A lone phenylalanine, near the end of the target's chain, was the only aromatic residue in a helical site that mixed aliphatic and small polar side chains with many charges, mostly acidic. The target was an HTH marR-type domain-containing protein, possibly one domain of it, and the binder was a nanobody. All structures and binding effects described here came from computer prediction, not from laboratory tests.

Target sequence: MDFLLFYDSKKKGDTMTYLEKWFDFNRRQKEIESLLEETIAQQSEQSLTLKEFYLLYYLDLAEEKSLRQIDLPDKLHLSPSAVSRMVARLEAKNCGLLSRMCCHQDRRSSFICLTNDGQKTLASLQKTVEESLEAGLDFLI

Starting nanobody: QVQLQESGGGLVQAGGSLRLSCAVSGIIASDAFKYWYRQAPGKQRELVAIIFRVGITLYADSAKGRFTISRDNTKNTVYLQMDNLKPEDTAVYYCNASKKGKHYWGQGTQVTVSS

This is the structural model for those sequences.
């Protein structure tokens, strides 16, 4: 690989190698994710993480606003133990954003559902996230 | 009525520094996203830096490592510290604030960097 030749052609500003474009895209993506993480944490009383916001969002999109817990590790790109701790935190009495007691009152059910408080919290956070993305995505074009 | 007023522009030699200020009135600056844009002669206006309500900052590639956006909420003021200036930084610099999808512009301040 002739790295120095690529450096010389890059001196014209808008001419970047595809690898440089890829690294630049990843950097910008990480910057936007950091912005969202901070925004969500500061704008929620529960100091939610970005992954917790994604869980609420996925539940809201799902039929009957519920998903099986076993399906969450893949959706969230988290270990099963990390998901279990996240669900426990969000279900706890002092948080109450989701519940295992969906539709059927069956405590042996593996389903997790979004509560009314969870829907209200999601709606408020989603508005703030949209504002931040609108501003931040101007850099991505 | 919302008003933004830039100041601090001027003539400086390459390698020098300037600090631009943007006084904001008519809105609480901490509730708005704040931007610095610039427009060189014959070029399109480009985004230079943004500071979000939560304090996170983003910069254009041309500004990274040399420019710093900041704010002082007690003075309702936004700043752009510009270090290691280059002739390519010569432009009119505009302050912009955004709240609830509305954008408010200042009149601009000229920055001229001599070689």
């Amino acid at each position: 690989m002739d790295f120095l030749l690529f450096y010389d052609s890059k001196k014209k500003g808008d001419t970047m190698t595809y690898l440089e474009k890829w690294f630049d895209f990843n950097r910008r993506q990480k910057e936007i994710e950091s912005l969202l993480e901070e925004t969500i944490a500061q704008q929620s009383e529960q100091s939610l993480t970005l992954k917790e916001f994604y869980l609420l969002y996925y539940l809201d999109l799902a039929e009957e606003k519920s998903l099986r817990q076993i399906d969450l590790p893949d959706k969230l790109h988290l270990s099963p133990s990390a998901v279990s701790r996240m669900v426990a935190r969000l279900e706890a009495k002092n948080c109450g954003l989701l519940s295992r007691m969906c539709c059927h009152q069956d405590r042996r059910s593996s389903f997790i559902c979004l509560t009314n408080d969870g829907q209200k919290t999601l709606a408020s956070l989603q508005k703030t996230v949209e504002e931040s993305l609108e501003a931040g995505l101007d850099f991505l074009i | 009525q919302v008003q933004l007023q830039e100041s601090g522009g001027g003539l400086v030699q390459a390698g020098g520094s300037l600090r631009l200020s943007c006084a904001v009135s008519g809105i609480i600056a901490s509730d708005a996203f704040k931007y610095w844009y610039r427009q060189a002669p014959g070029k399109q206006r480009e985004l230079v830096a943004i500071i979000f309500r939560v304090g996170i900052t983003l910069y254009a590639d041309s500004a990274k490592g040399r420019f710093t956006i900041s704010r002082d909420n007690t003075k309702n003021t936004v700043y752009l510290q510009m270090d290691n200036l280059k002739p390519e930084d010569t432009a009119v610099y505009y302050c912009n604030a955004s709240k609830k999808g509305k954008h408010y512009w200042g009149q601009g301040t000229q920055v001229t960097v001599s070689s």

Residues are numbered sequentially along each chain, not by an antibody scheme. Each step mutated the best design so far and was compared with it. The starting nanobody had no reliable modelled position on the target, so its contacts could not be assigned.

The first step was V54N, which traded a small branched side chain in the binder's CDR2 for a polar amide. Taken alone, the variant was predicted to bind less tightly than the starting design. It had no dependable pose either, so contacts offered no explanation, and valine stayed.

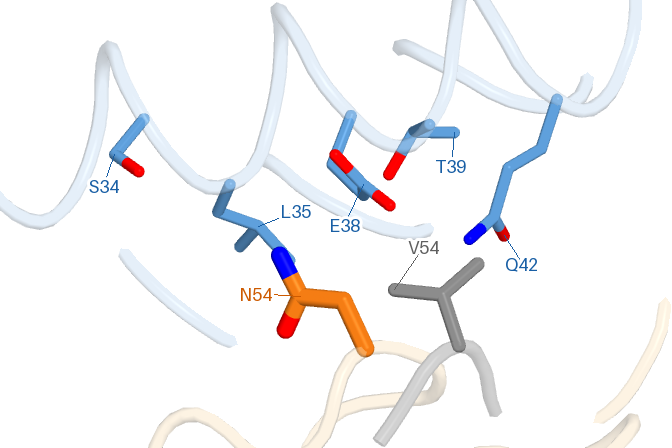
V54N near target S34, L35, E38, T39 and Q42, with the old side chain gray, the new one orange and target residues blue. Throughout, dashed lines are the polar contacts of just the one model drawn; only those that persist from model to model count as bonds in the text.

Next, Y35A cut a CDR1 tyrosine down to a methyl group. With alanine in place, the binder appeared to underperform in the prediction. Its placement remained uncertain, leaving the role of the ring unknown, and the mutation was dropped.

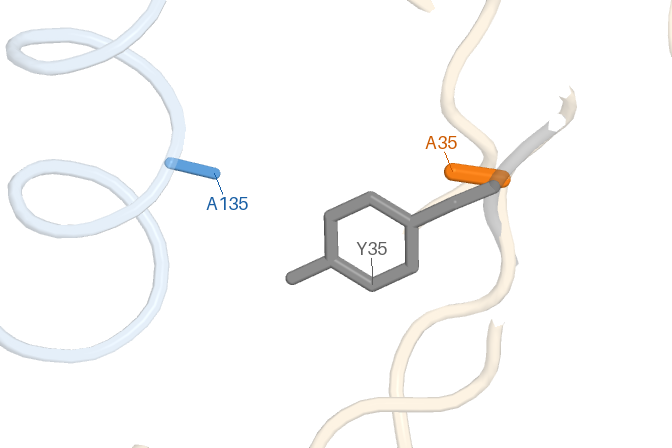
The binder's Y35A mutation beside target A135.

F33Y and V54Q came together, adding a hydroxyl to a CDR1 ring and a long amide to CDR2. In this model, the pair left the binder worse at binding the target. No clear pose emerged, neither mutation could be blamed individually, and both were discarded.

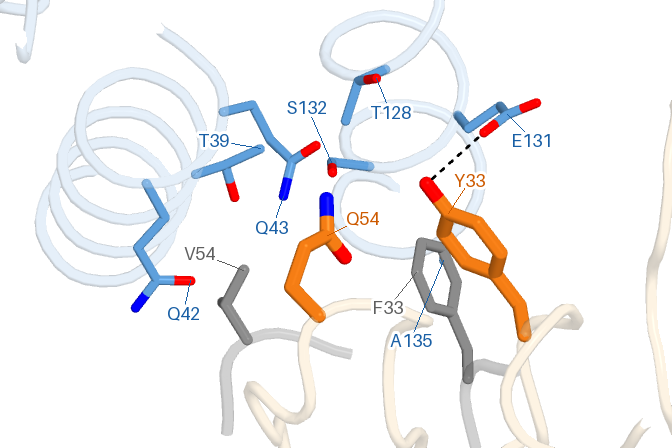
F33Y and V54Q with target T39, Q42, T128, E131, S132 and A135.

F52L kept a CDR2 side chain hydrophobic but removed its aromatic ring. In a word, the predicted binding was worse. The binder still lacked a trustworthy position from which to read a cause, and phenylalanine stayed.

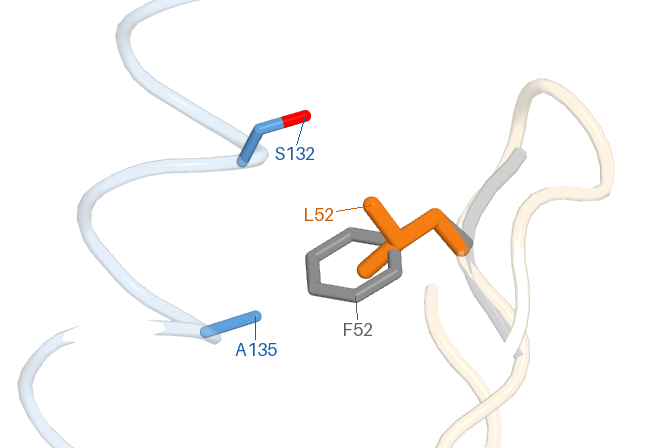
F52L near target S132 and A135, with the old binder laid onto the new pose.

I50Y replaced a branched CDR2 side chain with a bulkier aromatic one. It was expected to weaken the complex and was set aside. Crowding was conceivable, but the uncertain pose could not establish it.

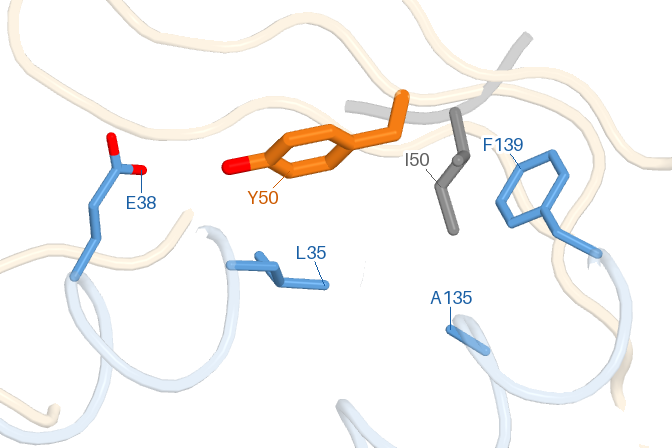
I50Y with target L35, E38, A135 and F139.

F52Y retained the ring at binder position 52 and added a hydroxyl. On its own, this variant was predicted to hold the target less tightly than the starting design. Again there were no reliable contacts to interpret, and it was not kept.

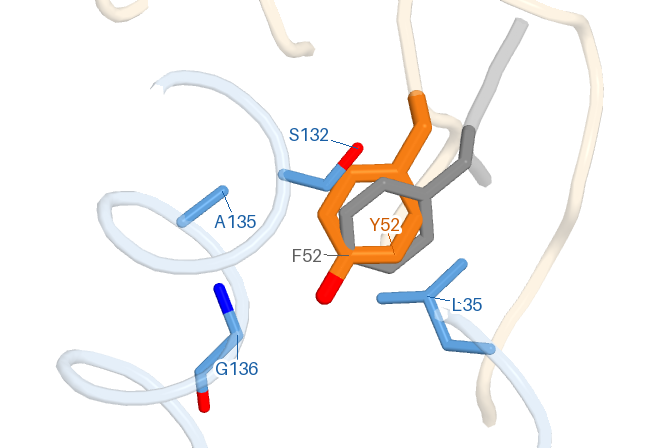
F52Y with target L35, S132, A135 and G136.

F33H exchanged the CDR1 phenylalanine, which had no assignable contacts, for a smaller, polar ring. With histidine in place, the modelled binder appeared to outbind the starting design. A credible pose emerged, with H33 just grazing target E131, S132 and A135. An imidazole may have suited this polar, acidic patch better than a phenyl ring, although such light contact explained little. This became the best design so far.

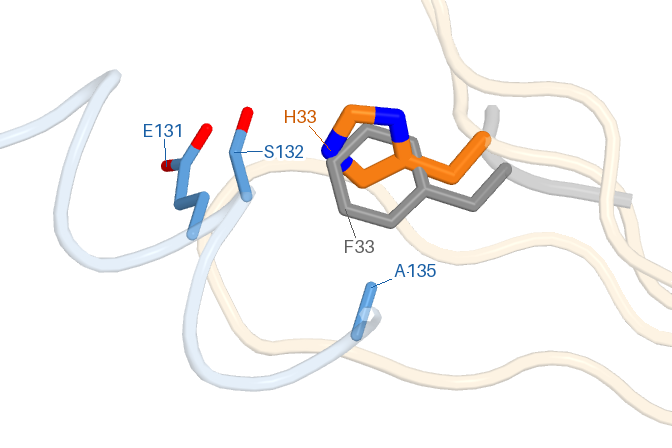
F33H beside target E131, S132 and A135.

S98F put a large hydrophobic ring in CDR3, where serine had made no consistent contact with the target. In this model, it improved binding and was carried forward. F98 lay against target E134 and A135, while binder H33 settled onto E131 and A135 and binder Y35 hydrogen-bonded to the A135 backbone. A salt bridge from binder K64 to target E31 was lost. The ring probably covered surface that serine could not reach, since alanine and the carbon stem of glutamate both offer room for nonpolar packing.

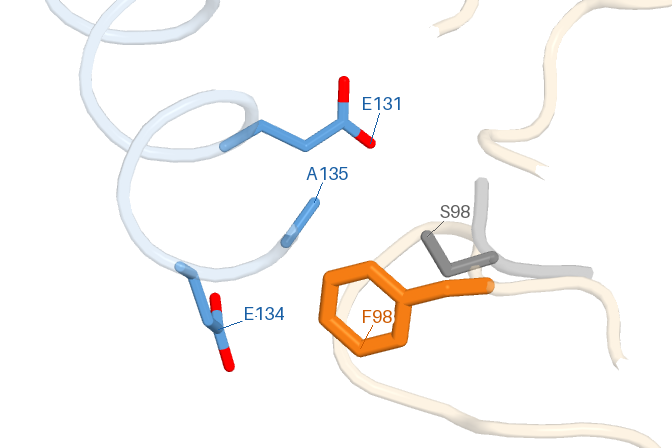
S98F with target E131, E134 and A135.

The next step combined L58M in CDR2 with G101R in CDR3. The leucine had rested on target E31, F139 and L140, while the glycine had only brushed E134. The computed verdict was better, and both mutations were kept. M58 gave up L140 but reached target I32 and L35 alongside E31 and F139, and R101 formed a salt bridge with E134. Binder L47 also gained contact with target D138, and binder I50 with A135. A flexible hydrophobic chain and a complementary charge were both plausible contributors, but this step could not divide the credit.

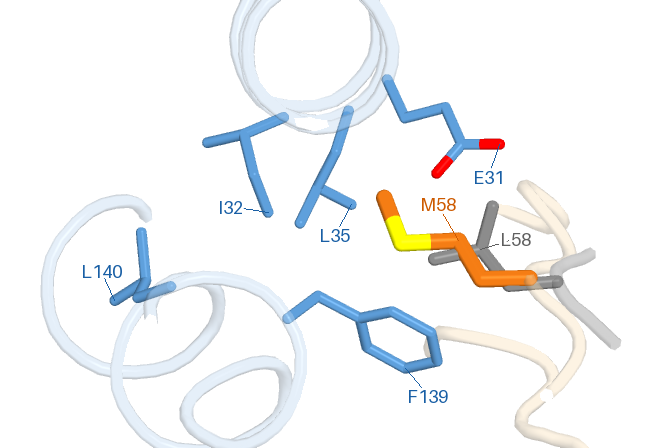
L58M among target E31, I32, L35, F139 and L140.

I50T and V54L then altered CDR2 together. Binder I50 had packed against target A135 and F139, and binder V54 against E38, T39 and Q42, with a backbone hydrogen bond to Q42. The pair was expected to weaken the complex greatly and was rejected. The pose became unreliable. Threonine may have been too polar for its hydrophobic neighbors, or leucine the wrong shape for its place.

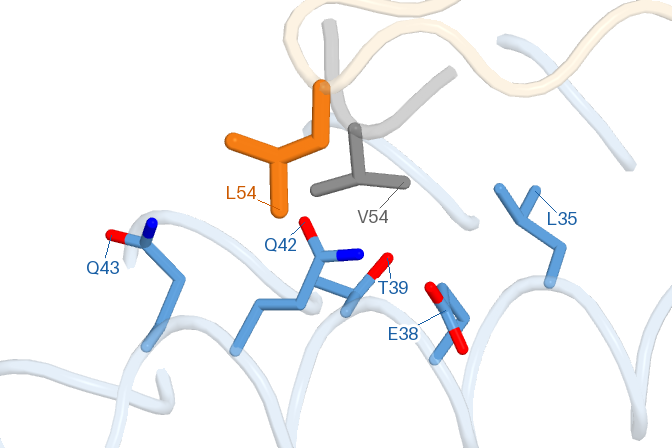
V54L with target L35, E38, T39, Q42 and Q43.

V54N, M58H and F98M were introduced at once. Binder V54 had sat against target E38, T39 and Q42, M58 against E31, I32, L35 and F139, and F98 against E134 and A135. Together, the mutations were predicted to make binding much less tight. No dependable pose survived, and none was kept. Disturbing several packing sites at once may have been too much, though no individual cause could be identified.

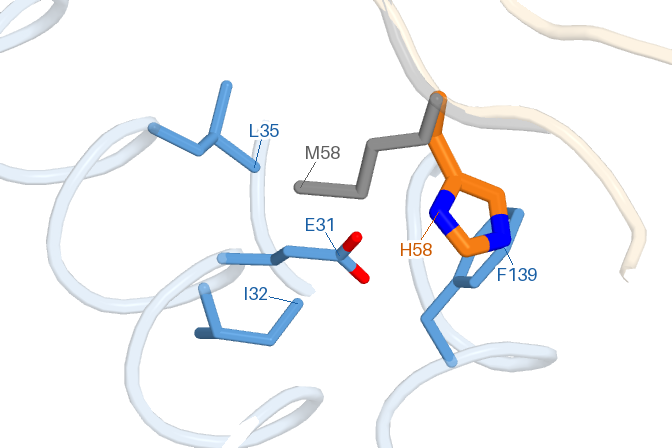
M58H near target E31, I32, L35 and F139, with the variant laid onto the earlier design's pose.

F52Y was tried again, now with K99R in CDR3. Binder F52 had contacted target L35, A135 and G136, whereas binder K99 had scarcely reached E131. With both in place, the modelled binder fell far short of the best design so far. The model could no longer place it with confidence, so contacts did not explain why these conservative mutations cost so much. Both were dropped.

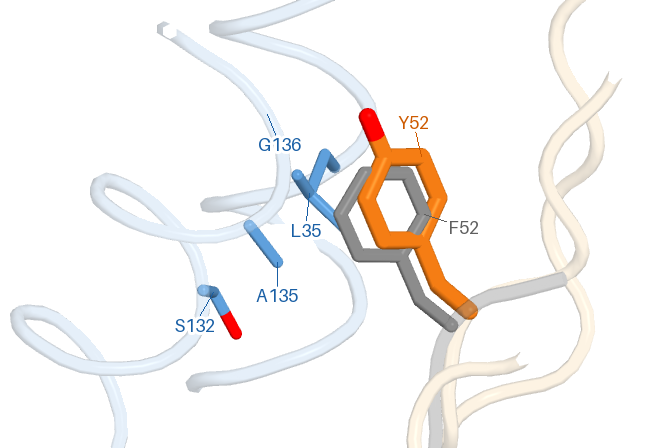
F52Y shown against target L35, S132, A135 and G136.

Another step joined F52Y with Y35P and K100N. Binder F52 had lain on target L35, A135 and G136, binder Y35 had packed on A135 and hydrogen-bonded to its backbone, and the backbone of binder K100 had bonded to E131. In this model, the trio left the binder better at binding, and all were carried forward.

P35 made no lasting target contact, Y52 retained target L35 and G136 but not A135, and N100 preserved the backbone bond. Elsewhere, binder L47 gained packing on G136 and a backbone hydrogen bond to D138, and binder Y59 a backbone bond to R28, while V54 lost T39. Removing one tyrosine may have made room for the other and let the binder resettle. No mutation was isolated, but the earlier results with F52Y suggested that its effect depended on its companions.

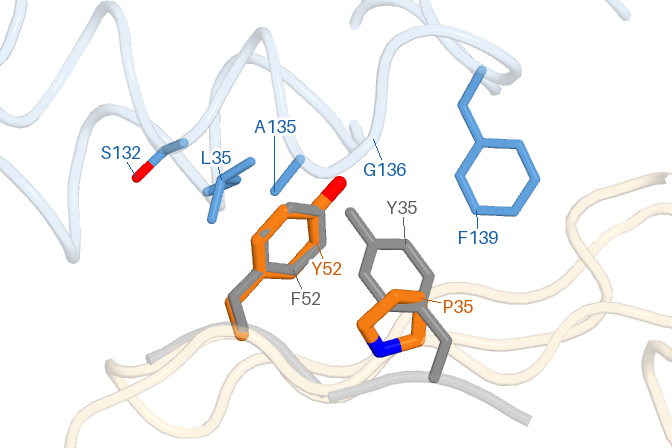
F52Y and Y35P with target L35, S132, A135, G136 and F139.

V54L was then made alone. The valine had touched target E38 and Q42, with its backbone hydrogen-bonded to Q42. Predicted binding was far worse, and valine stayed. The variant had no reliable pose. Because leucine is also hydrophobic, the likely issue was size or branching, consistent with the setbacks in variants carrying asparagine or glutamine here.

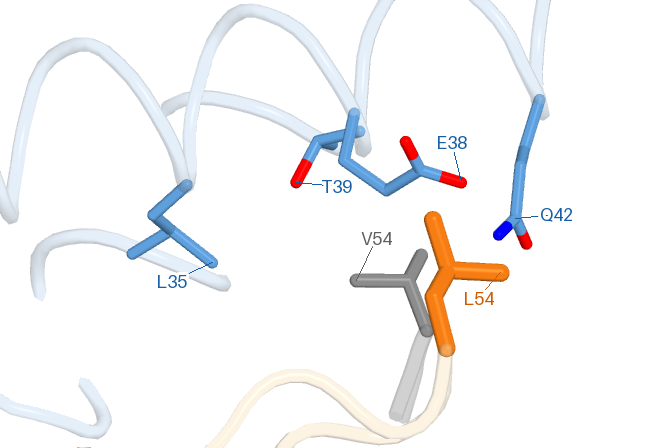
V54L near target L35, E38, T39 and Q42, with the variant laid onto the earlier design's pose.

R101D reversed a CDR3 charge. The arginine had packed against target E134 and formed a salt bridge with it, while its backbone bonded to E131. The mutation was expected to weaken the complex and was rejected. D101 lost those interactions and put a negative charge close to E134, probably turning attraction into repulsion.

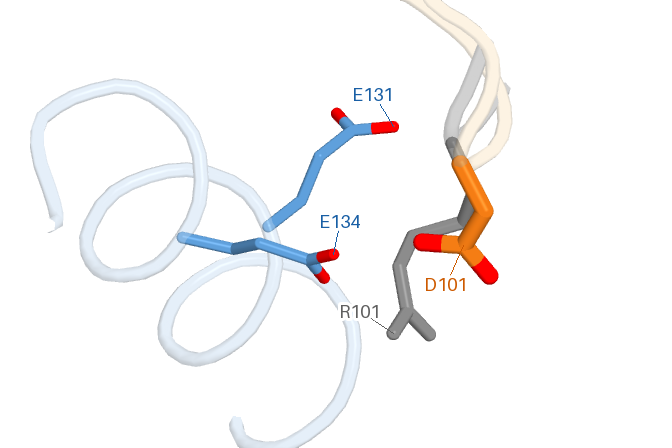
R101D beside target E131 and E134.

I50V shortened by one carbon the binder side chain that touched target A135 and F139. Taken alone, the variant was predicted to bind less tightly than the best design so far. V50 kept F139 but lost A135, and new contacts from binder Y52 to A135 and binder V54 to T39 evidently did not compensate. Isoleucine was retained. It probably had the right length to span this patch, where tyrosine had earlier been disfavored too.

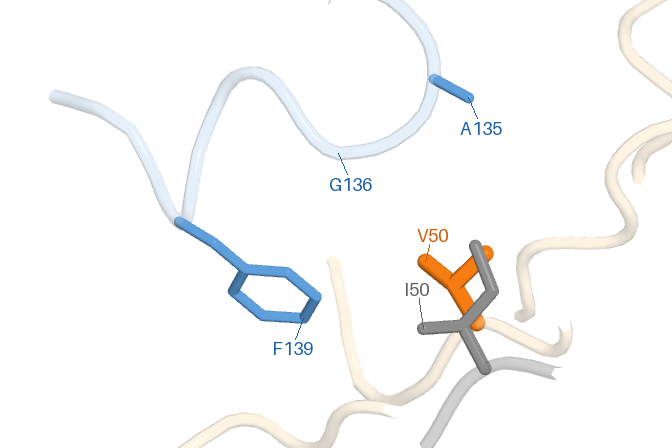
I50V with target A135, G136 and F139.

Y52Q was paired with N100D. Binder Y52 had rested on target L35 and G136, and binder N100 had made a backbone hydrogen bond to E131. With these in place, the binder appeared to underperform by a wide margin in the prediction, and both were discarded. Its position became uncertain. Losing the ring and adding an acid near E131 were both plausible causes that this step could not separate.

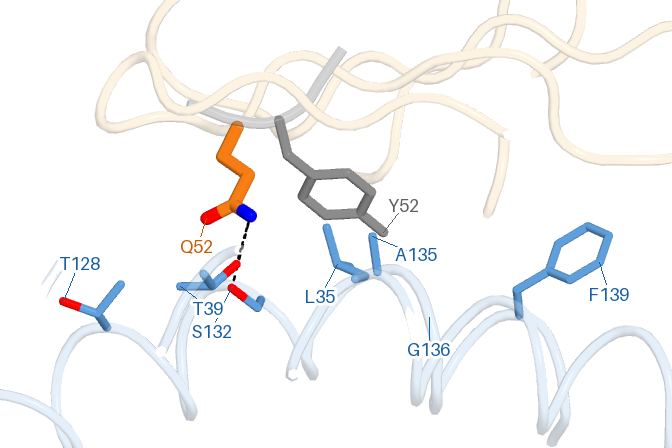
Y52Q with target L35, T39, S132, A135, G136 and F139.

M58L and R101M restored the original leucine and removed a positive charge. Binder M58 had touched target E31, I32 and F139, while binder R101 had paired with E134 and bonded through its backbone to E131. In this model, the pair made binding worse and was not kept. L58 did not reach I32, and M101 kept the backbone bond and packed on E131 but lost E134. Binder Y52 also lost G136, while V54 regained T39. Shorter reach and the missing salt bridge could each have mattered.

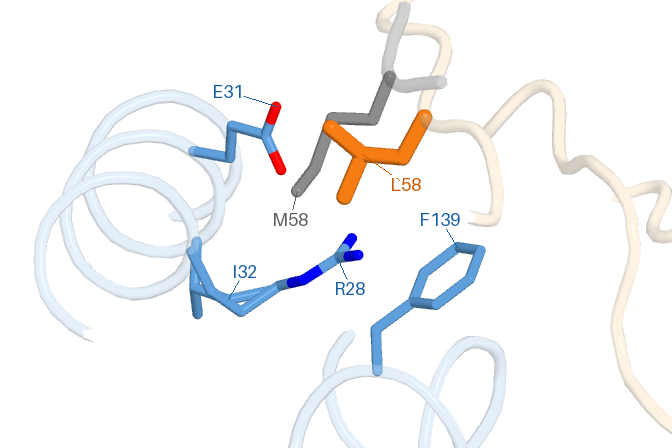
M58L with target R28, E31, I32 and F139.

The best design overall carried F33H, Y35P, F52Y, L58M, S98F, K100N and G101R. It was predicted to bind far better than the starting nanobody, with a confidently modelled interface.

Final nanobody: QVQLQESGGGLVQAGGSLRLSCAVSGIIASDAHKPWYRQAPGKQRELVAIIYRVGITMYADSAKGRFTISRDNTKNTVYLQMDNLKPEDTAVYYCNAFKNRKHYWGQGTQVTVSS

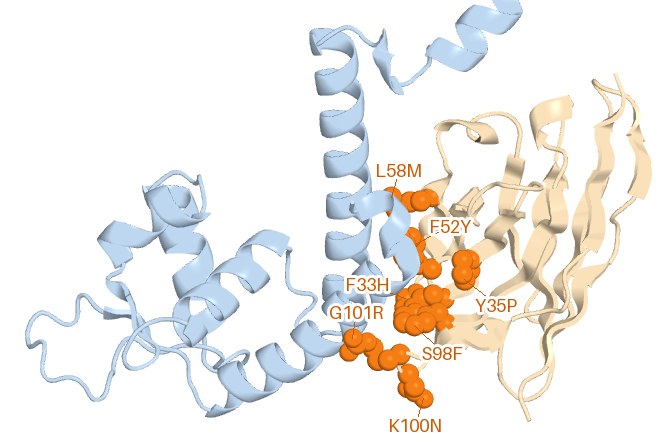
The whole final complex, with the target pale blue, the binder pale orange and side chains that differ from the start as orange spheres.

The predictions favored closely fitted hydrophobic packing around target F139, I32, L35, A135 and G136. Binder L47, I50, M58 and A60 surrounded F139, while Y52 and I56 covered L35. Isoleucine was preferred at position 50 and compact valine at 54, against target E38 and Q42. The best designs also had methionine at 58 and an aromatic ring at 52, although these choices rested partly on combined mutations.

Along the target's acidic stretch, the predictions favored histidine at binder position 33, phenylalanine at 98 and arginine at 101 to pair with E134. Binder R53, D61 and K64 completed the charge pairing with target E131, R28 and E31, respectively, though none was mutated and K64 also lay near the like-charged R27. The predictions argued against an acid facing E134, a larger side chain at binder position 54, a shorter or bulkier one at 50, and tyrosine at 52 without the accompanying Y35P and K100N.